How can a nanobody grip a row of strands whose side chains alternate between oily, polar and charged? It has to cover rings and aliphatic groups while leaving the polar groups among them with partners or access to water. That is the problem posed by this site on a BIG2 domain-containing protein from the Bacteroidota/Chlorobiota group.

The target sequence is: MKIEMLLLTVISLFALSCSTEPEPRAHIAVFPTTMTLKVGTSRPASAIVRDYKGIAPTIVWFSRGGAVALFPVSGTLVTVTGRQVGVDAARATVSSYTVDDGFLTVTVTR

The starting nanobody is: QVQLVESGGGLVQAGGSLRLSCAASGSISRFIIIGWYRQAPGKQRELVAAITNEGNTAYADSVKGRFTLSRDNAKNTVYLQMNSLKPEDTAVYYCNVTGDEDYWGQGTQVTVSS

Here is the predicted structure of the unmutated complex.
């Protein structure tokens, strides 16, 4: 009776666990995720949409501060140019709310 | 360890062409971004061109229409075709790969005479 109840409990826990695993969320992976630039210099960064079913939407880039310039503002490859000393972020996003944004932290030095 | 070896530099007259090669010791398909940079004496190293695994490219404005970046994954090699060369293109050219880590080559000299 004790062994029989333990086996039933274990089977039920495994069945529930297997039925509730979430699907991975679509997200934007950014490479690199951090960089350091001197003012007036540039480095490339890349982003790709992962775990998206179908044709991935076009990535658009935004900077939040004034320390970097980004060009072009759409596509998977961006050139990051240091404008002012400081710390800034480049955000990669798409028009779909089901895709998590990607971020690149940029430190601009003299 | 990844090793990058640049070749194809040299002396050329203005209007001439050179093709730079960057050979990697490992598969270049595992790198996210492969790029060429250049540094003239007394200047900072500047980005010239970059290519992603997906084949997307970016070029510095000063080289657009004159330089073409390409890759050959079977040979683990990236090429920079430089046409219509100008004295302002004179620099040491460096290959770089970016993924989990950055790797740099030792550089190859390009000299364009007027």
């Amino acid at each position: 009776m004790k062994i029989e109840m333990l086996l039933l409990t274990v089977i039920s826990l495994f069945a529930l666990s297997c039925s509730t695993e979430p699907e991975p969320r679509a997200h934007i992976a950014v490479f690199p995720t951090t960089m350091t630039l001197k003012v007036g210099t540039s480095r490339p960064a890349s982003a790709i949409v992962r775990d998206y079913k179908g044709i991935a939407p076009t990535i658009v880039w935004f900077s939040r501060g004034g320390a970097v310039a980004l060009f072009p503002v759409s596509g998977t490859l961006v050139t990051v140019t240091g404008r002012q000393v400081g710390v800034d972020a480049a955000r990669a996003t798409v028009s779909s709310y089901t895709v998590d944004d990607g971020f690149l932290t940029v430190t601009v030095t003299r | 360890q990844v090793q990058l070896v640049e070749s194809g530099g040299g002396l050329v007259q203005a209007g001439g062409s050179l093709r730079l090669s960057c050979a990697a010791s490992g598969s270049i398909s595992r790198f996210i971004i492969i790029g060429w940079y250049r540094q003239a004496p007394g200047k900072q190293r500047e980005l010239v061109a970059a290519i992603t695994n997906e084949g997307n490219t970016a070029y510095a404005d000063s080289v657009k229409g004159r330089f073409t970046l390409s890759r050959d994954n079977a040979k683990n090699t990236v090429y920079l075709q430089m046409n219509s060369l100008k004295p302002e293109d004179t620099a040491v050219y460096y290959c770089n790969v970016t993924g989990d880590e950055d790797y740099w080559g030792q550089g190859t000299q390009v000299t364009v005479s007027s």

Residues are numbered sequentially along each chain, without an antibody numbering scheme. All structures and binding effects described here come from computation rather than measurement.

At the start, the binder's CDR1 loop places Ile32 against target Phe31, and Ile33 against target Pro44, Ala45 and Ser46. In CDR2, Ala50 meets target Pro44, Thr52 and Ala58 lie against target Leu77, and Asn56 hydrogen-bonds to target Thr76. In CDR3, Thr98 touches target Pro32 and hydrogen-bonds to target Arg43, which also forms a salt bridge with binder Asp102. Framework residues Gln44 and Leu47 cover the target from Thr41 to Pro44. Each round edits the best design so far, called the parent, and is compared with it.

What happens when CDR3 receives Thr98→Met and Asp102→Glu? The pair is predicted to strengthen binding. Met98 keeps the contact with target Pro32 but cannot supply threonine's hydroxyl bond to target Arg43. That arginine gains a hydrogen bond from binder framework Tyr37 and keeps its salt bridge, now with the longer Glu102. The arrangement plausibly suits a hydrophobic proline beside a charged group, although neither edit can be credited alone. Both are carried forward.

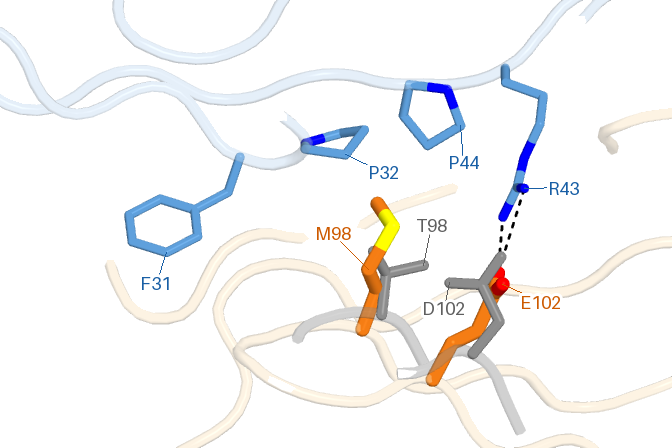
Thr98→Met and Asp102→Glu are shown near target Phe31, Pro32, Arg43 and Pro44, with old side chains gray, new ones orange and target residues blue. Each close-up shows one of several predicted models, with close polar atoms joined by dashes; the description keeps to bonds found in a majority of the models.

How does the design fare with Ile32→Pro in CDR1 and Ala50→Ser in CDR2? It scores above the parent. Pro32 still meets target Phe31, Ser50 still meets target Pro44, and binder Met98 now reaches that proline too. A stiffer CDR1 or the added packing may help, but the edited positions gain no new partners to explain the result. This design becomes the parent.

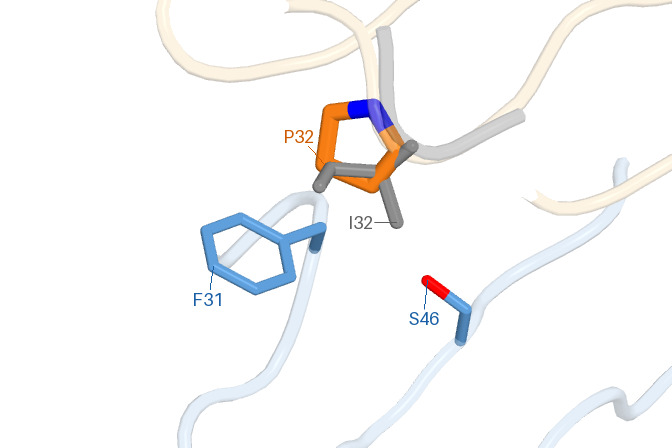
Ile32→Pro is shown with target Phe31 and Ser46.

What follows from Gly55→Pro in CDR2 with Met98→Asp and Glu102→Ser in CDR3? The variant is a much poorer predicted binder. Asp98 takes over the salt bridge to target Arg43, but methionine's packing against target Pro32 and Pro44 is gone. Ser102 makes no lasting contact, and neither residue at binder position 55 does. Moving the charge apparently fails to repay the lost hydrophobic cover, though Pro55 could also strain its loop. The parent stays.

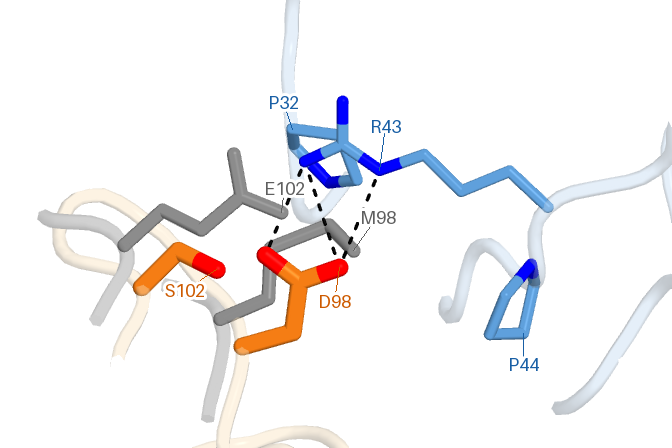
Met98→Asp and Glu102→Ser appear with target Pro32, Arg43 and Pro44.

What is the effect of Ile33→Phe in CDR1 together with Asn56→Ala in CDR2? It is predicted to be strongly deleterious, and no reliable bound structure emerges. In the parent, Ile33 fits against target Pro44, Ala45 and Ser46, where an aromatic ring may be too bulky. Alanine also cannot make Asn56's hydrogen bond to target Thr76. Either could matter, and neither edit is kept.

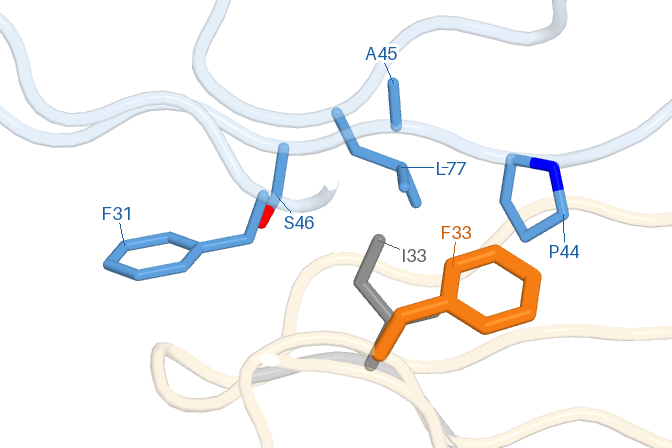
Ile33→Phe is overlaid on the parent's pose near target Phe31, Pro44, Ala45, Ser46 and Leu77.

And if Asn56→Ala comes with Pro32→Tyr in CDR1 and Thr57→Asp in CDR2? This combination is a better predicted binder. Tyr32 replaces proline against target Phe31, offering a broad aromatic surface. Ala56 exchanges the hydrogen bond to target Thr76 for nonpolar contact with target Leu77, which position 57 only grazes before and after. The hydrogen bond is evidently dispensable here, casting suspicion on Phe33 in the previous round. All three edits enter the new parent.

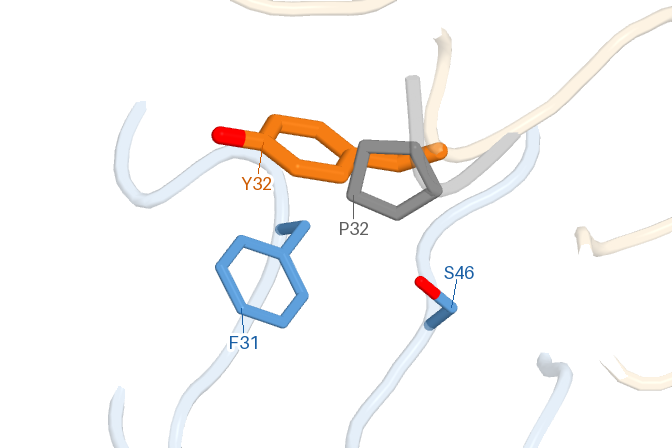
Pro32→Tyr is drawn with target Phe31 and Ser46.

How do Ser50→Asn in CDR2 and Asn96→Asp at the base of CDR3 affect the design? It scores far below the parent, with no dependable pose. Binder Ser50 lies against target Pro44, where a larger polar amide may fit badly. Binder Asn96 only brushes target Arg43, and placing an acid near that positive charge does not rescue the pair. Both edits are dropped.

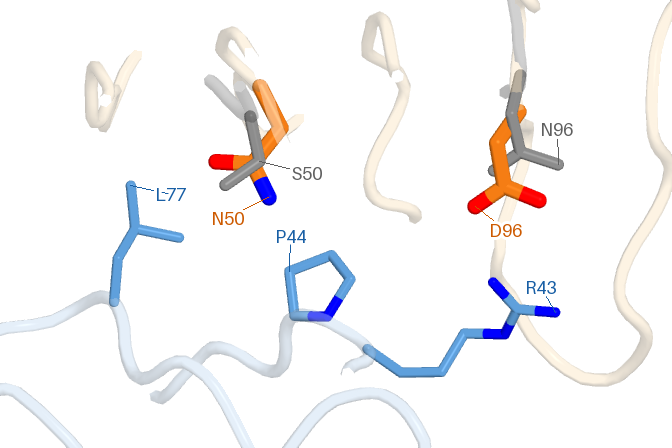
Ser50→Asn and Asn96→Asp are shown with target Arg43, Pro44 and Leu77.

What comes of Asp57→Ser in CDR2 and Glu102→Trp in CDR3? They are predicted to weaken binding greatly, and the complex cannot be placed with confidence. Asp57 has little contact with target Leu77 to lose, whereas Glu102 supplies the salt bridge to target Arg43. Replacing that carboxylate with a bulky, neutral ring is the likelier cause. The parent is retained.

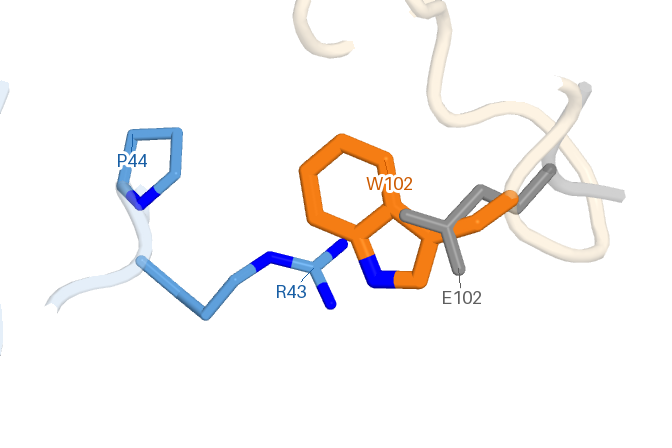
Glu102→Trp is superimposed on the parent's pose beside target Arg43 and Pro44.

Where do Tyr32→Gln in CDR1 and Ser50→Ile in CDR2 leave the design? It falls far below the parent in predicted binding. Gln32 still touches target Phe31 and adds a hydrogen bond to target Ser46, while Ile50 reaches target Leu77 as well as Pro44. In the framework, binder Gln44 gains target Lys38, but binder Leu47 loses target Ser42 and Arg43. These distant changes suggest that the nanobody shifts, perhaps wedged by isoleucine, so new contacts need not mean a better fit. Neither edit survives.

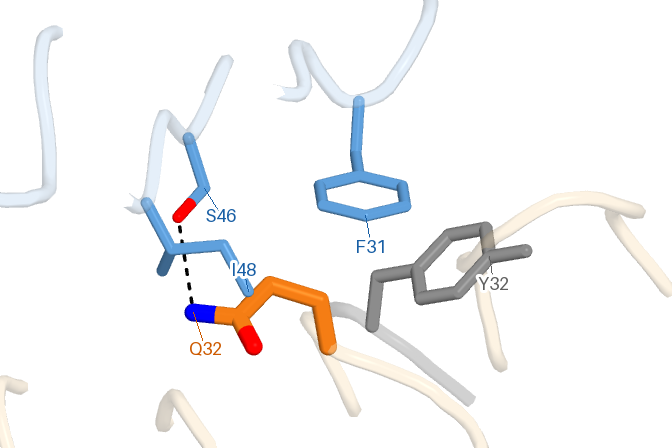
Tyr32→Gln appears with target Phe31, Ser46 and Ile48.

What results from Tyr32→Ile and Ile33→Phe in CDR1 plus Met98→Ile in CDR3? The set is predicted to be highly deleterious and yields no trustworthy pose. Ile32 meets target Phe31 in the starting design, so it seems tolerable there. Phe33 again puts bulk against target Pro44, Ala45 and Ser46, and branched Ile98 may not span target Pro32 and Pro44 as methionine does. The parent is unchanged.

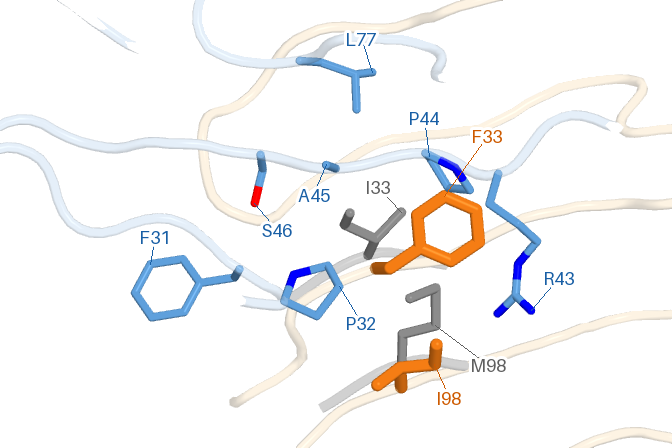
Ile33→Phe and Met98→Ile are laid onto the parent's pose near target Phe31, Pro32, Arg43, Pro44, Ala45, Ser46 and Leu77.

How does the nanobody respond to Tyr32→Gly in CDR1 and Met98→Val in CDR3? It becomes a far poorer predicted binder. Gly32 gives up target Phe31 and merely skims target Ser46. Val98 holds target Pro32 but no longer reaches target Pro44. Both edits uncover hydrophobic surface, a likely reason for the decline, and both are discarded.

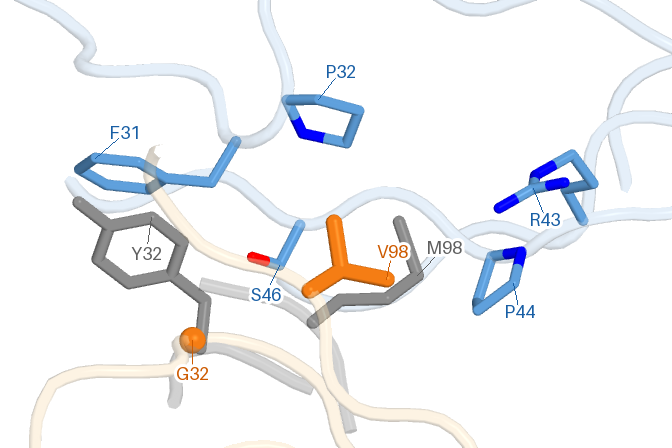
Met98→Val and Tyr32→Gly are drawn with target Phe31, Pro32, Arg43, Pro44 and Ser46.

What about Tyr32→Met in CDR1 with Thr52→Ile in CDR2? This variant scores far below the parent. Met32 makes no persistent contact where tyrosine covers target Phe31, and Ile52 lies against target Thr76 instead of Leu77. Although both new side chains are hydrophobic, neither keeps its predecessor's hydrophobic partner, which probably contributes. The parent stands.

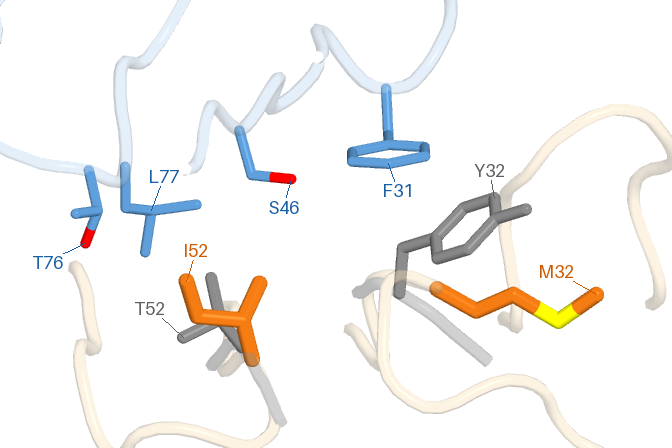
Thr52→Ile and Tyr32→Met are shown with target Phe31, Ser46, Thr76 and Leu77.

What do Tyr32→Gly and Ile33→Val in CDR1 do alongside Ser50→Leu in CDR2? They are predicted to weaken binding sharply, leaving the pose uncertain. Glycine removes the ring that covers target Phe31, valine shortens the side chain over target Pro44 to Ser46, and leucine may crowd that same proline. The costs cannot be separated, and none of the edits is adopted.

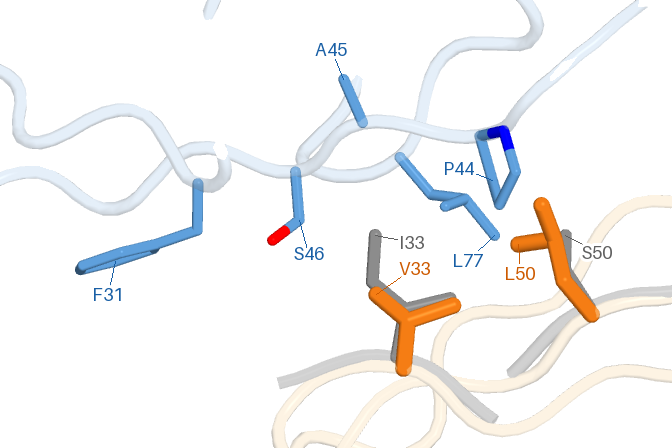
Ile33→Val and Ser50→Leu are overlaid on the parent's pose with target Phe31, Pro44, Ala45, Ser46 and Leu77.

How does Tyr32→Met fare when paired with Asn96→Gln in CDR3? The design is a poorer predicted binder, though by less than with Thr52→Ile. Here Met32 does touch target Phe31, and Gln96 grazes target Arg43 just as asparagine does. A flexible chain may cover the phenyl ring less well than tyrosine, but the unchanged partners leave the cause open. The parent remains.

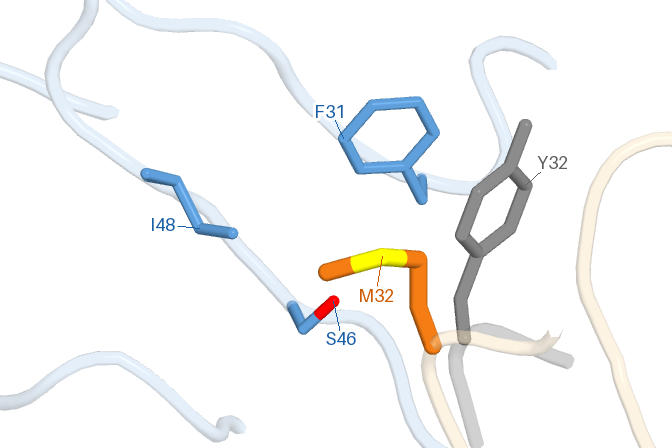
Tyr32→Met is shown with target Phe31, Ser46 and Ile48.

What is the outcome of Ser50→Ala and Ala56→Asn in CDR2 with Asp100→Thr in CDR3? The trio is predicted to be strongly deleterious. The first two edits restore starting residues: Ala50 still meets target Pro44, and Asn56 regains its hydrogen bond to target Thr76 in place of packing against Leu77. Binder position 100 has no stable contact either way. Undoing parts of two earlier gains may contribute, but the contacts hardly explain so large a drop. The edits are set aside.

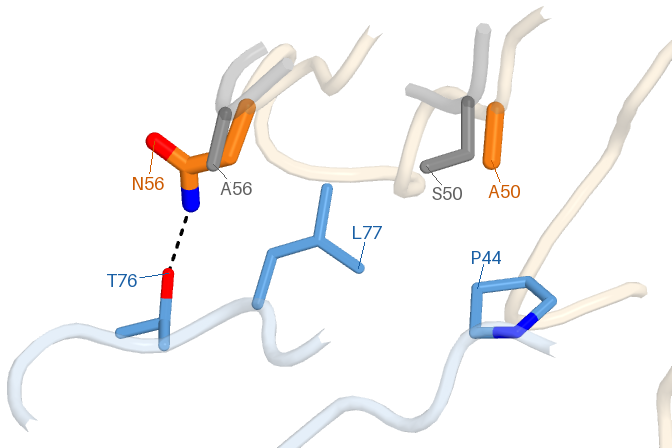
Ser50→Ala and Ala56→Asn appear with target Pro44, Thr76 and Leu77.

What happens when CDR2 takes Ser50→Tyr, Thr52→Arg and Asp57→Gln? The result scores far below the parent. Tyr50 keeps target Pro44, adds Leu77, and hydrogen-bonds to the target's Val78 and Thr79 backbone and Thr79 side chain. Arg52 extends beyond target Leu77 to Ser46 and Thr76, hydrogen-bonding to the latter, while Gln57 stays marginal. The extra contacts do not account for the loss; crowding or the cost of shedding water from polar groups may outweigh them. Nothing is carried forward.

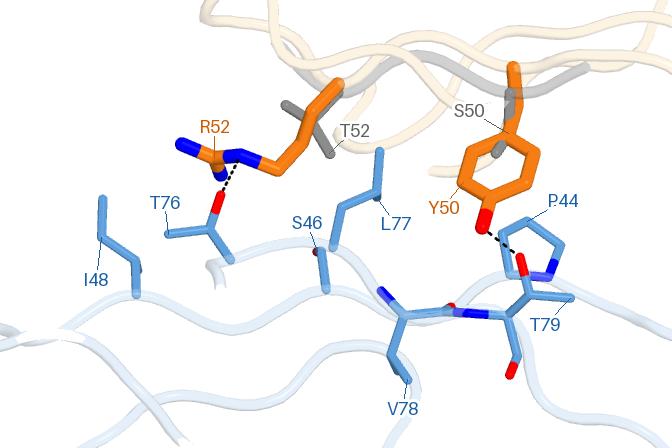
Ser50→Tyr and Thr52→Arg are drawn with target Pro44, Ser46, Ile48, Thr76, Leu77, Val78 and Thr79.

What follows when Tyr32→Phe, Ala56→Pro and Glu102→Lys alter all three loops? Predicted binding weakens greatly, and no reliable complex forms in the model. Phe32 retains a ring that could meet target Phe31, but Pro56 constrains the backbone near target Leu77. Lys102 replaces the salt bridge to target Arg43 with a like charge, the most obvious suspect. The parent is kept.

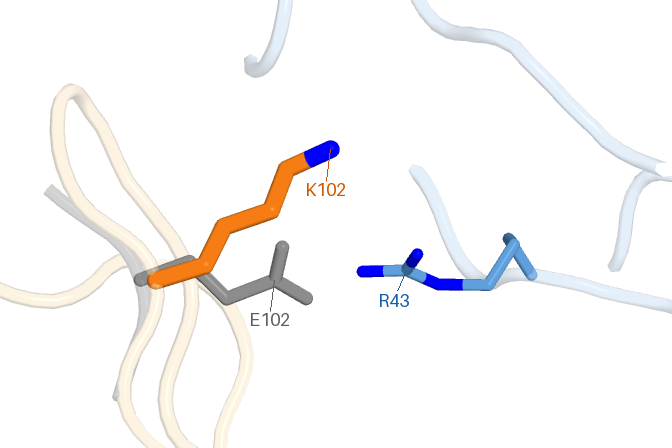
Glu102→Lys is laid onto the parent's pose beside target Arg43.

How do the neighboring CDR2 edits Ala56→Leu and Asp57→Leu perform? They give a much poorer predicted binder whose pose is unresolved. Target Leu77 might seem to invite more hydrophobic bulk, but binder Ala56 already touches it and may leave little room. Asp57 scarcely reaches it, so a leucine there could remain exposed to water. Neither edit is retained.

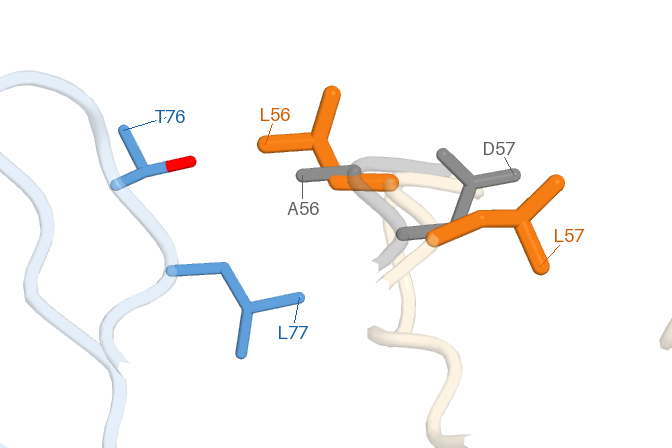
Ala56→Leu and Asp57→Leu are shown with target Thr76 and Leu77.

What is the effect of Ser50→Ala and Ala56→Asp in CDR2 with Glu102→Gly in CDR3? It is predicted to be severely deleterious, with no confident placement on the target. Ala50 is compatible with target Pro44 in the starting design. More plausibly, Asp56 puts a charge against oily target Leu77, while Gly102 removes the salt bridge to target Arg43. The parent stays.

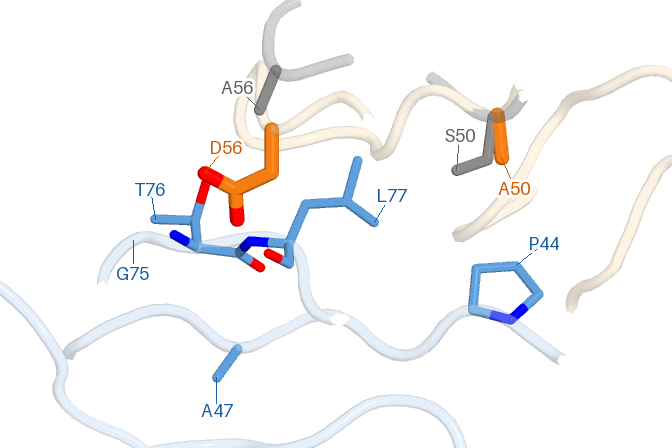
Ala56→Asp and Ser50→Ala are superimposed on the parent's pose near target Pro44, Ala47, Gly75, Thr76 and Leu77.

The best design overall comes from round five. It carries Ile32→Tyr, Ala50→Ser, Asn56→Ala, Thr57→Asp, Thr98→Met and Asp102→Glu relative to the start, scores far above it, and has a confidently predicted interface.

Its sequence is: QVQLVESGGGLVQAGGSLRLSCAASGSISRFYIIGWYRQAPGKQRELVASITNEGADAYADSVKGRFTLSRDNAKNTVYLQMNSLKPEDTAVYYCNVMGDEEYWGQGTQVTVSS

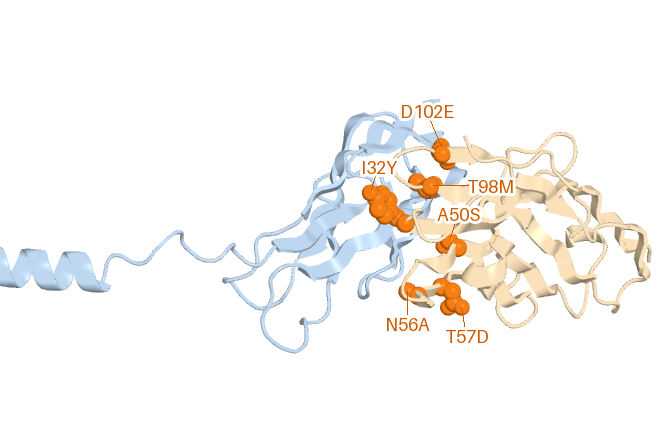
The whole final complex is shown with the target pale blue, the binder pale orange and side chains that differ from the start as orange spheres.

What does this target want from a binder? Because edits always come in groups, the preferences are inferences. The predictions favor hydrophobic cover for the target's rings: binder Tyr32 against Phe31, binder Ile33 over Pro44, Ala45 and Ser46, and the long, flexible binder Met98 across Pro32 and Pro44. They favor an acid at binder position 102 for target Arg43, supported by a hydrogen bond from binder Tyr37. Compact side chains suit CDR2, with Ser50 at target Pro44 and Thr52, Ala56 and Ala58 around target Leu77. The framework completes the interface, with Leu47 covering target Ser42 to Pro44 and Gln44 meeting target Thr41 and the Val39 backbone.

The predictions disfavor designs that enlarge binder positions 33, 50 or 52, put bulk or charge at 56, strip the side chain from 32, shorten 98 or remove the acid from 102. They favor a close fit with Arg43 paired over extra hydrogen bonds gained through larger side chains.